Changing a nanobody against Flavobacterium RegX3

The target is the OmpR-family response regulator RegX3 from Flavobacterium, or possibly one domain of it: MNTIPNLLIIENDTMTSDILSIILEREKFNLTIAKDGNEAISLVQKKPFDLILIAILIPPRSGLEVINYLSKNYPNIPIVALSNLADEEKTVEEAFQLGVSDFIAKPFNPNELLLRIKRLLKK

The starting nanobody is: EVQLVESGGGLVQPGGSLRLSCAASGSIISIYNMAWYRQAPGKGRELVAGIQSTGYAIYADSVKGRFTISRDNAKNTLYLQMNSLRPEDTAVYYCAFRIEDRDTREFETYWGQGTLVTVSS

Backbone model:
Amino acid sequence: MNTIPNLLIIENDTMTSDILSIILEREKFNLTIAKDGNEAISLVQKKPFDLILIAILIPPRSGLEVINYLSKNYPNIPIVALSNLADEEKTVEEAFQLGVSDFIAKPFNPNELLLRIKRLLKK
Amino acid sequence: EVQLVESGGGLVQPGGSLRLSCAASGSIISIYNMAWYRQAPGKGRELVAGIQSTGYAIYADSVKGRFTISRDNAKNTLYLQMNSLRPEDTAVYYCAFRIEDRDTREFETYWGQGTLVTVSS
């Protein structure tokens, strides 16, 4: 049985979230967008998600703090991090240590984005 | 200080074509994403087309197949070729660039002032 996956996108940049929305809605995913970490935490407490896509740099909280919260409190939801090319290698390594399931570099290849998301949603 | 200037808007009949341009100037370290948005009277601003620095382009369903986004990296200029224009394409069109700001060293989004496109008989 195939249900429509619910994805949470945590991204403060409207242009990026608009682009992601077009790509992901074409694939028939249900999308919810949080512009910051506080909104994201509130949303995960209110409804279920099948995958979380999160920008590492989001105000007022760092994306790493949000990743830590989500991995500890919702360990069964895969987290895909969006990293900027300018992000330090140490930040990427810390996100893996916190339990991120995969990374996608920004700017991203739409086909690679979809492949990685679909792989994590298979289960 | 980064500035974006749109041009190419105007009045055109249904079925016609226009080419919008958006030139960026100022202290630019890197450009991450570029996009065209539009805002029709009484409506919210919506993404029309986006193009990433890698060249990957995406289009809103309402314009796919009719509009083509492109860019000239050497000139920091973004284009929107609009073909088969319809009255519902009437809007103020804005360009937006997500750019690493030389002063803050953070990525910020800059917007142009807008260019009016009117599609009417």

The target's site combines a helical face, carrying Met15, Asp18, Ile19, Ile22 and Arg26, with nearby loops bearing Asp13, Asn84 to Glu88, and Lys106 to Asn109. Residues are numbered sequentially along each chain, not by an antibody scheme, and every change is to the binder. All structures and binding effects here are computed and would need checking by experiment.

How would isoleucine in place of CDR1's Asn33, which rests against target Met15, alter engagement? It is predicted to strengthen it, and this becomes the running best. Ile33 keeps Met15 and also reaches target Ile19, probably because a hydrocarbon side chain suits these greasy neighbours better than an amide does.

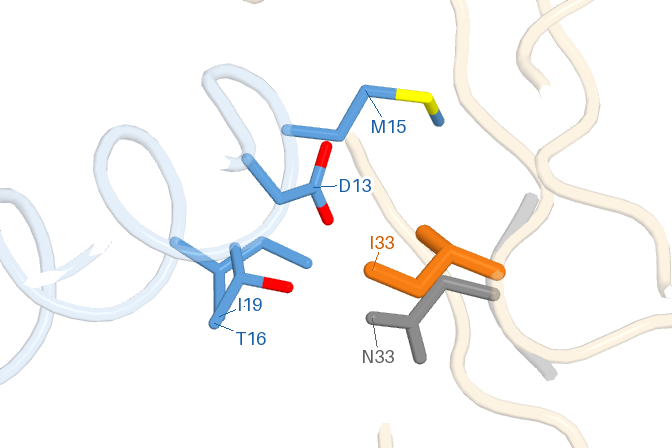
Isoleucine (orange) in place of Asn33 (gray), with target Asp13, Met15, Thr16 and Ile19 (blue). Only one of the repeated predictions is pictured each time, with dashes for its possible hydrogen bonds; only those that persist from model to model count as bonds in the text.

Ser53 in CDR2 grazes target Pro107, and Ala96 in CDR3 touches target Met15. With phenylalanine in place of Ser53 and tyrosine in place of Ala96, is the binder tighter or looser? Far looser, by prediction, so both are dropped. No reliable bound arrangement emerges, and either ring might be too bulky.

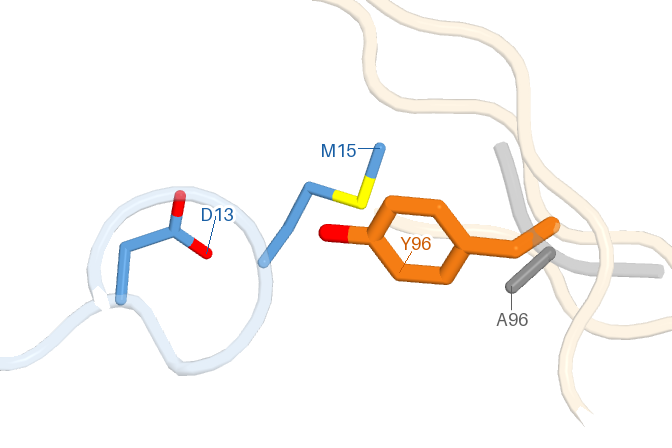
Tyrosine in place of Ala96, with target Asp13 and Met15.

In CDR2, Tyr56 lies against target Phe108, Asn109 and Pro110, hydrogen-bonding to Asn109, while Ala57 has no lasting contact. How does isoleucine in place of each rate? Most likely neutral in the model, and neither is kept. Ile56 still touches Asn109 and Pro110 and Ile57 stays clear, suggesting that the tyrosine's hydrogen bond matters little.

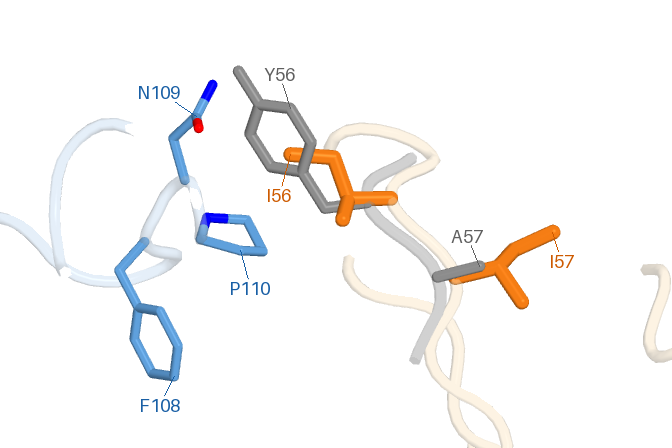
Isoleucines in place of Tyr56 and Ala57, with target Phe108, Asn109 and Pro110.

Also in CDR2, Thr54 touches target Pro107, and Tyr59's backbone hydrogen-bonds to target Arg26. Do asparagine in place of Thr54 and lysine in place of Tyr59 improve recognition? Yes, predicted recognition improves, and both carry forward. Lys59 keeps the backbone bond, while Asn54 adds one to the backbone of target Phe108. That is a plausible source of the gain, though the pairing leaves it unproven.

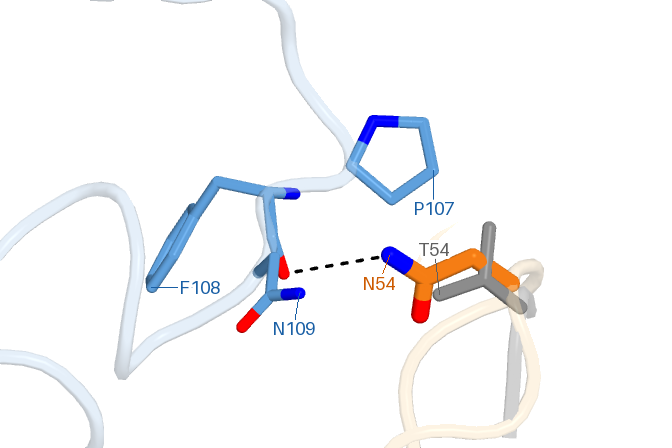
Asparagine in place of Thr54, with target Pro107, Phe108 and Asn109.

CDR1's Tyr32 leans on target Lys106 and Pro107, while CDR2's Gln52 touches Pro107 and hydrogen-bonds to target Phe108's backbone. With threonine in place of Tyr32 and phenylalanine in place of Gln52, does the binder become less sticky? Yes, much less in the prediction, and both are discarded. Thr32 loses contact, and Phe52 meets target Ile19 and Phe108 but cannot form the bond. Binder Asn54 also lets go, so a weakened hold on this loop is the likely cause.

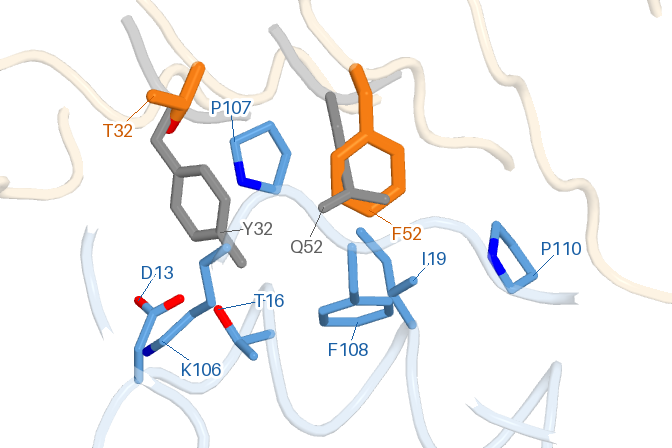
Phenylalanine in place of Gln52 and threonine in place of Tyr32, with target Ile19, Lys106, Pro107, Phe108 and neighbours.

Lys59 holds target Arg26 through its backbone, and CDR3's Glu100 has no steady partner. Do serine in place of Lys59 and arginine in place of Glu100 bring stronger binding? No, computed binding roughly matches the running best, which stays. Ser59 preserves the backbone bond. Arg100 forms a salt bridge with target Asp87, perhaps too exposed to water to add much.

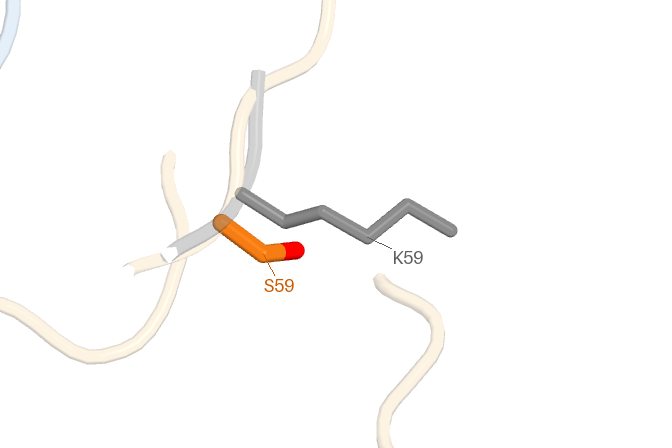
Serine in place of Lys59, with no target residue near enough to draw.

Tyr56 now rests on target Pro110. What would serine in its place do to engagement? Predicted engagement is about unchanged, and tyrosine stays. Ser56 only brushes target Phe108 and Pro110, so the ring appears dispensable.

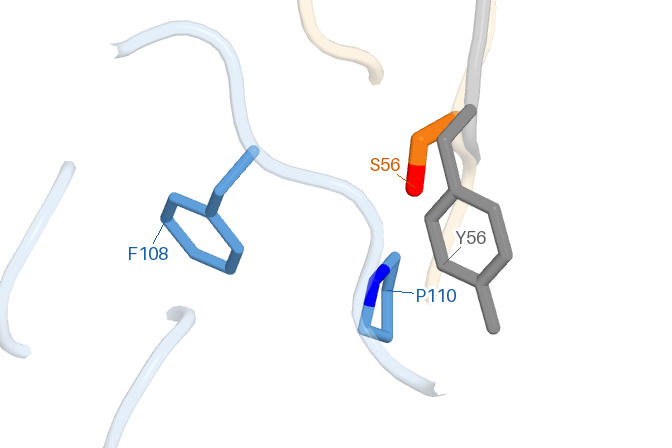
Serine in place of Tyr56, with target Phe108 and Pro110.

Asn54 touches target Pro107 and bonds to Phe108's backbone. Is the binder tighter or looser with phenylalanine in its place? Looser, the model says, so asparagine remains. Phe54 still touches Pro107 but cannot make the hydrogen bond, and extra greasy surface apparently fails to compensate.

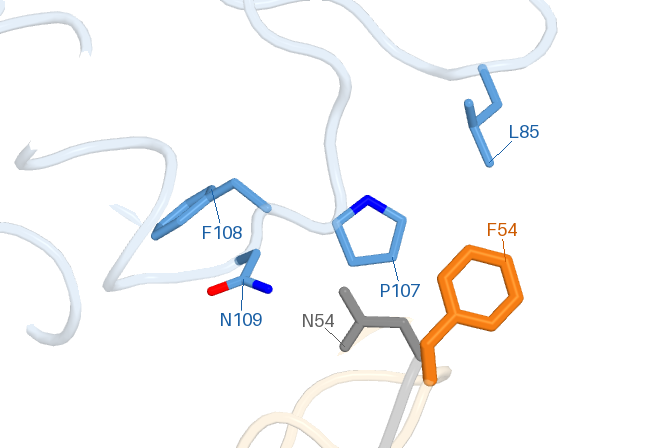
Phenylalanine in place of Asn54, with target Leu85, Pro107, Phe108 and Asn109.

How do threonine in place of that same Asn54 and methionine in place of CDR3's Arg105, which has no steady contact, rate together? Most likely harmful to predicted binding, and neither is kept. Met105 finds no partner, and Thr54 touches target Pro107 without bonding to Phe108. The missing bond again fits the loss, though Met105 may contribute.

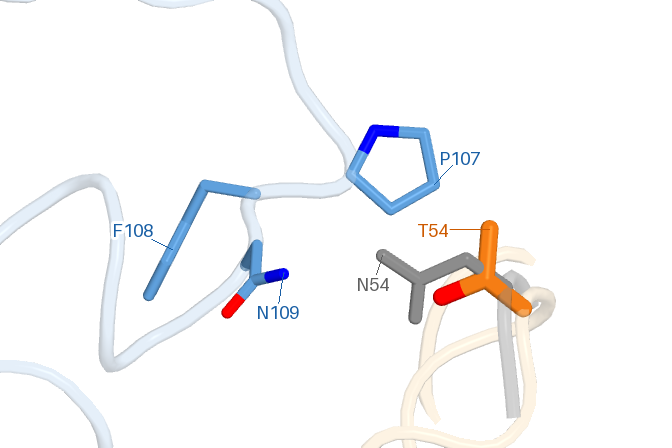
Threonine in place of Asn54, with target Pro107, Phe108 and Asn109.

Tyr56 sits on target Pro110, and CDR3's Phe97 skims target Met15. Do glycine in place of Tyr56 and arginine in place of Phe97 improve recognition? No, modelled recognition worsens, and the running best stands. Gly56 loses contact, while Arg97 still skims Met15. Since serine was tolerated at 56, the contacts explain little; glycine's flexibility or the new charge might unsettle the loops.

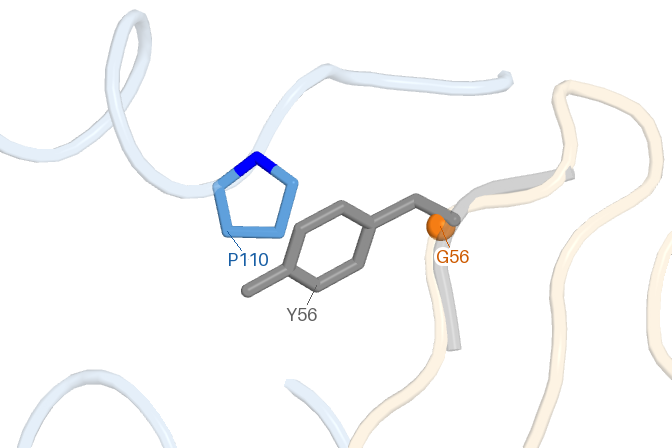
Glycine in place of Tyr56, with target Pro110.

Lys59 makes its backbone bond to target Arg26, and CDR3's Arg98 forms a salt bridge with target Asp13. With tyrosine in place of Lys59 and leucine in place of Arg98, is the binder less sticky? No, it is predicted to be stickier, and this becomes the running best. Tyr59 keeps the bond, Leu98 lies against Asp13 and target Met15, and binder Arg105 gains hydrogen bonds with target Asn84. Covering Met15 may outweigh the salt bridge, though neither change is tested alone.

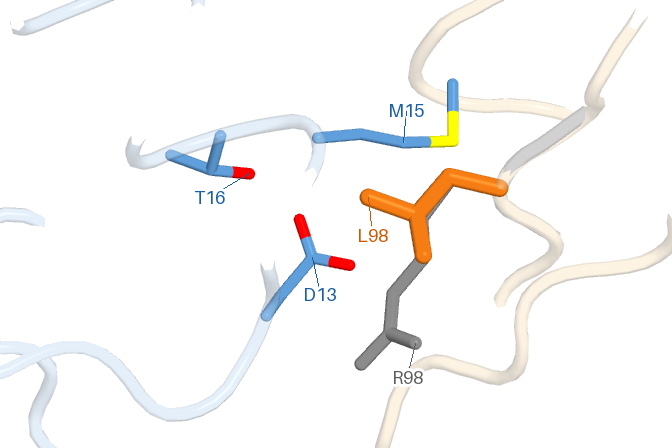
Leucine in place of Arg98, with target Asp13, Met15 and Thr16.

Does tyrosine in place of Ala96, which touches target Met15, bring stronger binding on its own? No, predicted binding weakens sharply, and alanine stays. No trustworthy complex emerges, probably because there is no room for a ring. This change could by itself account for the earlier loss alongside Phe53.

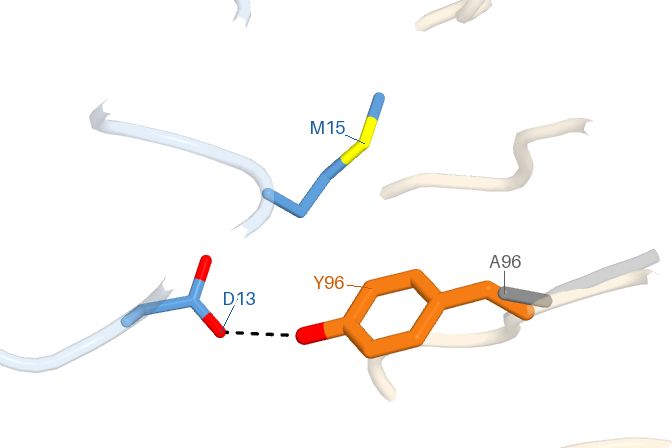
Tyrosine in place of Ala96, beside target Asp13 and Met15.

CDR2's Gly50 grazes target Ile19, while CDR3's Thr109 hydrogen-bonds to target Asp13 and touches Met15. How would lysine in place of Gly50 and proline in place of Thr109 affect engagement? They greatly weaken it in the model and are dropped. The binding position becomes uncertain. Lysine may crowd a greasy spot, and proline removes a hydroxyl and constrains the backbone, so either could be responsible.

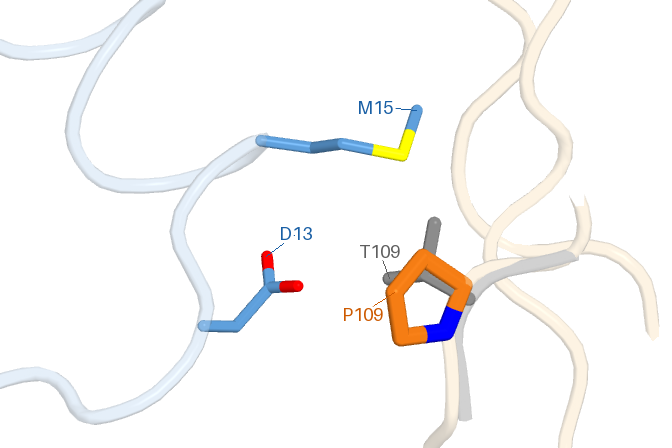
Proline in place of Thr109, laid onto the earlier design's pose, with target Asp13 and Met15.

Ile33 nestles against target Met15, Thr16 and Ile19, and Phe97 skims Met15. Is the binder tighter or looser with glutamate in place of Ile33 and tyrosine in place of Phe97? Looser, as computed, so neither is kept. Tyr97 still only skims Met15. Glu33 bonds to Thr16 but loses Ile19 and brings negative charge near target Asp13, while binder Asn54 loses its hydrogen bond. Repulsion and poorer packing are plausible causes.

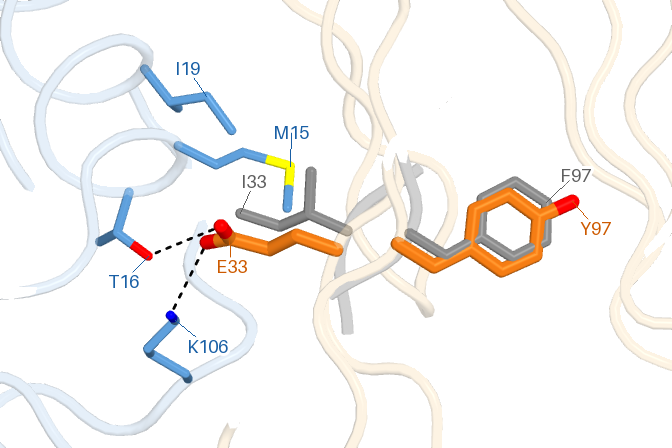
Glutamate in place of Ile33 and tyrosine in place of Phe97, with target Met15, Thr16, Ile19 and Lys106.

Tyr32 rests on target Lys106 and Pro107, and Ala96 on target Met15. How do tryptophan in place of Tyr32 and leucine in place of Ala96 rate? Most likely very harmful, by prediction, and both are discarded. The binder docks differently, with Trp32 on target Pro110 and Asn111, though Leu96 still touches Met15. Added bulk at either position may prevent the earlier fit.

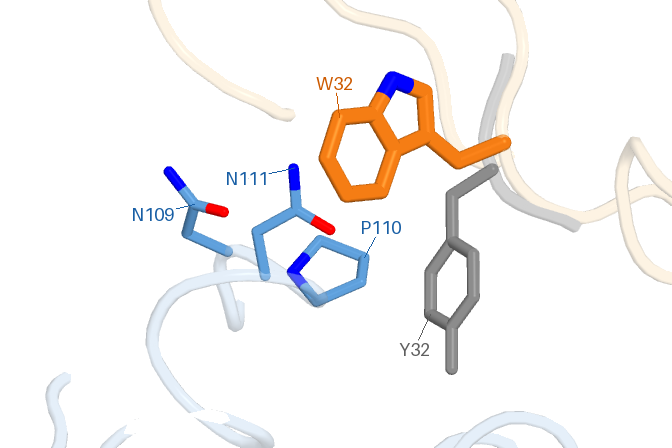
Tryptophan in place of Tyr32, with the old binder laid onto the new pose and target Asn109, Pro110 and Asn111 drawn.

Asn54 touches target Pro107 and bonds to Phe108's backbone, and Leu98 covers target Asp13 and Met15. Do glutamine in place of Asn54 and histidine in place of Leu98 improve recognition? No, predicted recognition is far worse, and the running best stays. Gln54 loses the bond, perhaps because it is too long. His98 gains one to Asp13 but sets a polar ring against Met15, which may add to the loss.

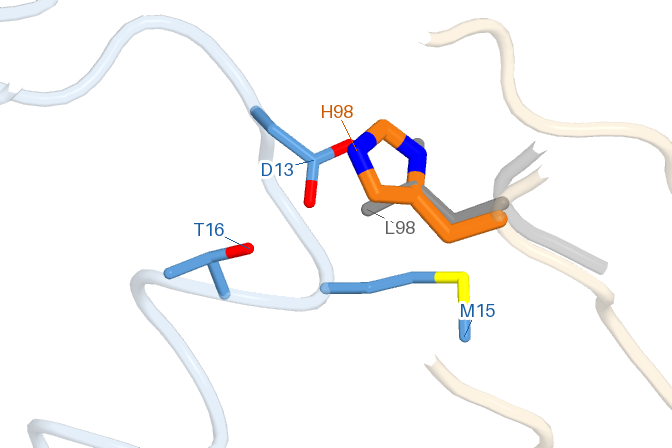
Histidine in place of Leu98, with target Asp13, Met15 and Thr16.

The best design overall comes from round eleven. It differs from the start by Ile33, Asn54 and Leu98, and is predicted to bind far better: EVQLVESGGGLVQPGGSLRLSCAASGSIISIYIMAWYRQAPGKGRELVAGIQSNGYAIYADSVKGRFTISRDNAKNTLYLQMNSLRPEDTAVYYCAFLIEDRDTREFETYWGQGTLVTVSS

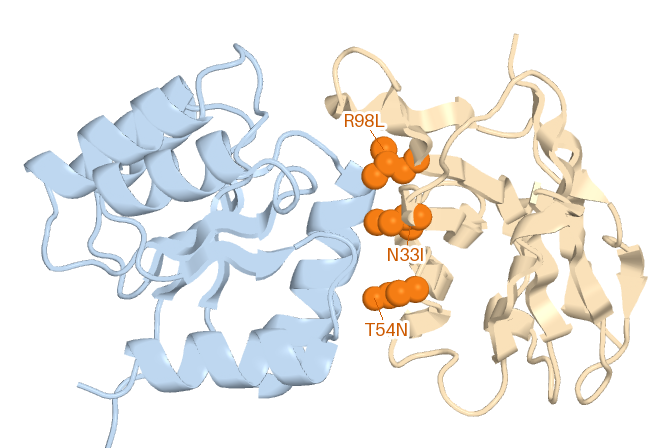
The final complex, target pale blue and binder pale orange, with side chains changed from the start as orange spheres.

The predictions favor nonpolar cover for target Met15 and Ile19, with isoleucine at binder position 33, probably leucine at 98, and a small alanine at 96. On the target's Lys106 to Phe108 loop, they favor binder Tyr32 for packing, and Gln52 and Asn54 for hydrogen bonds to the backbone. Binder Tyr37, Leu47 and Ile58 line the helical face, and Asp61 pairs with target Arg26, though none of these was varied. Binder position 59 works through its backbone and seems tolerant, as does 56 with isoleucine or serine.

The predictions disfavor bulk at binder position 96 and replacing Asn54. Paired changes also suggest avoiding negative charge near target Asp13, and leaving binder Gly50 and Thr109 alone.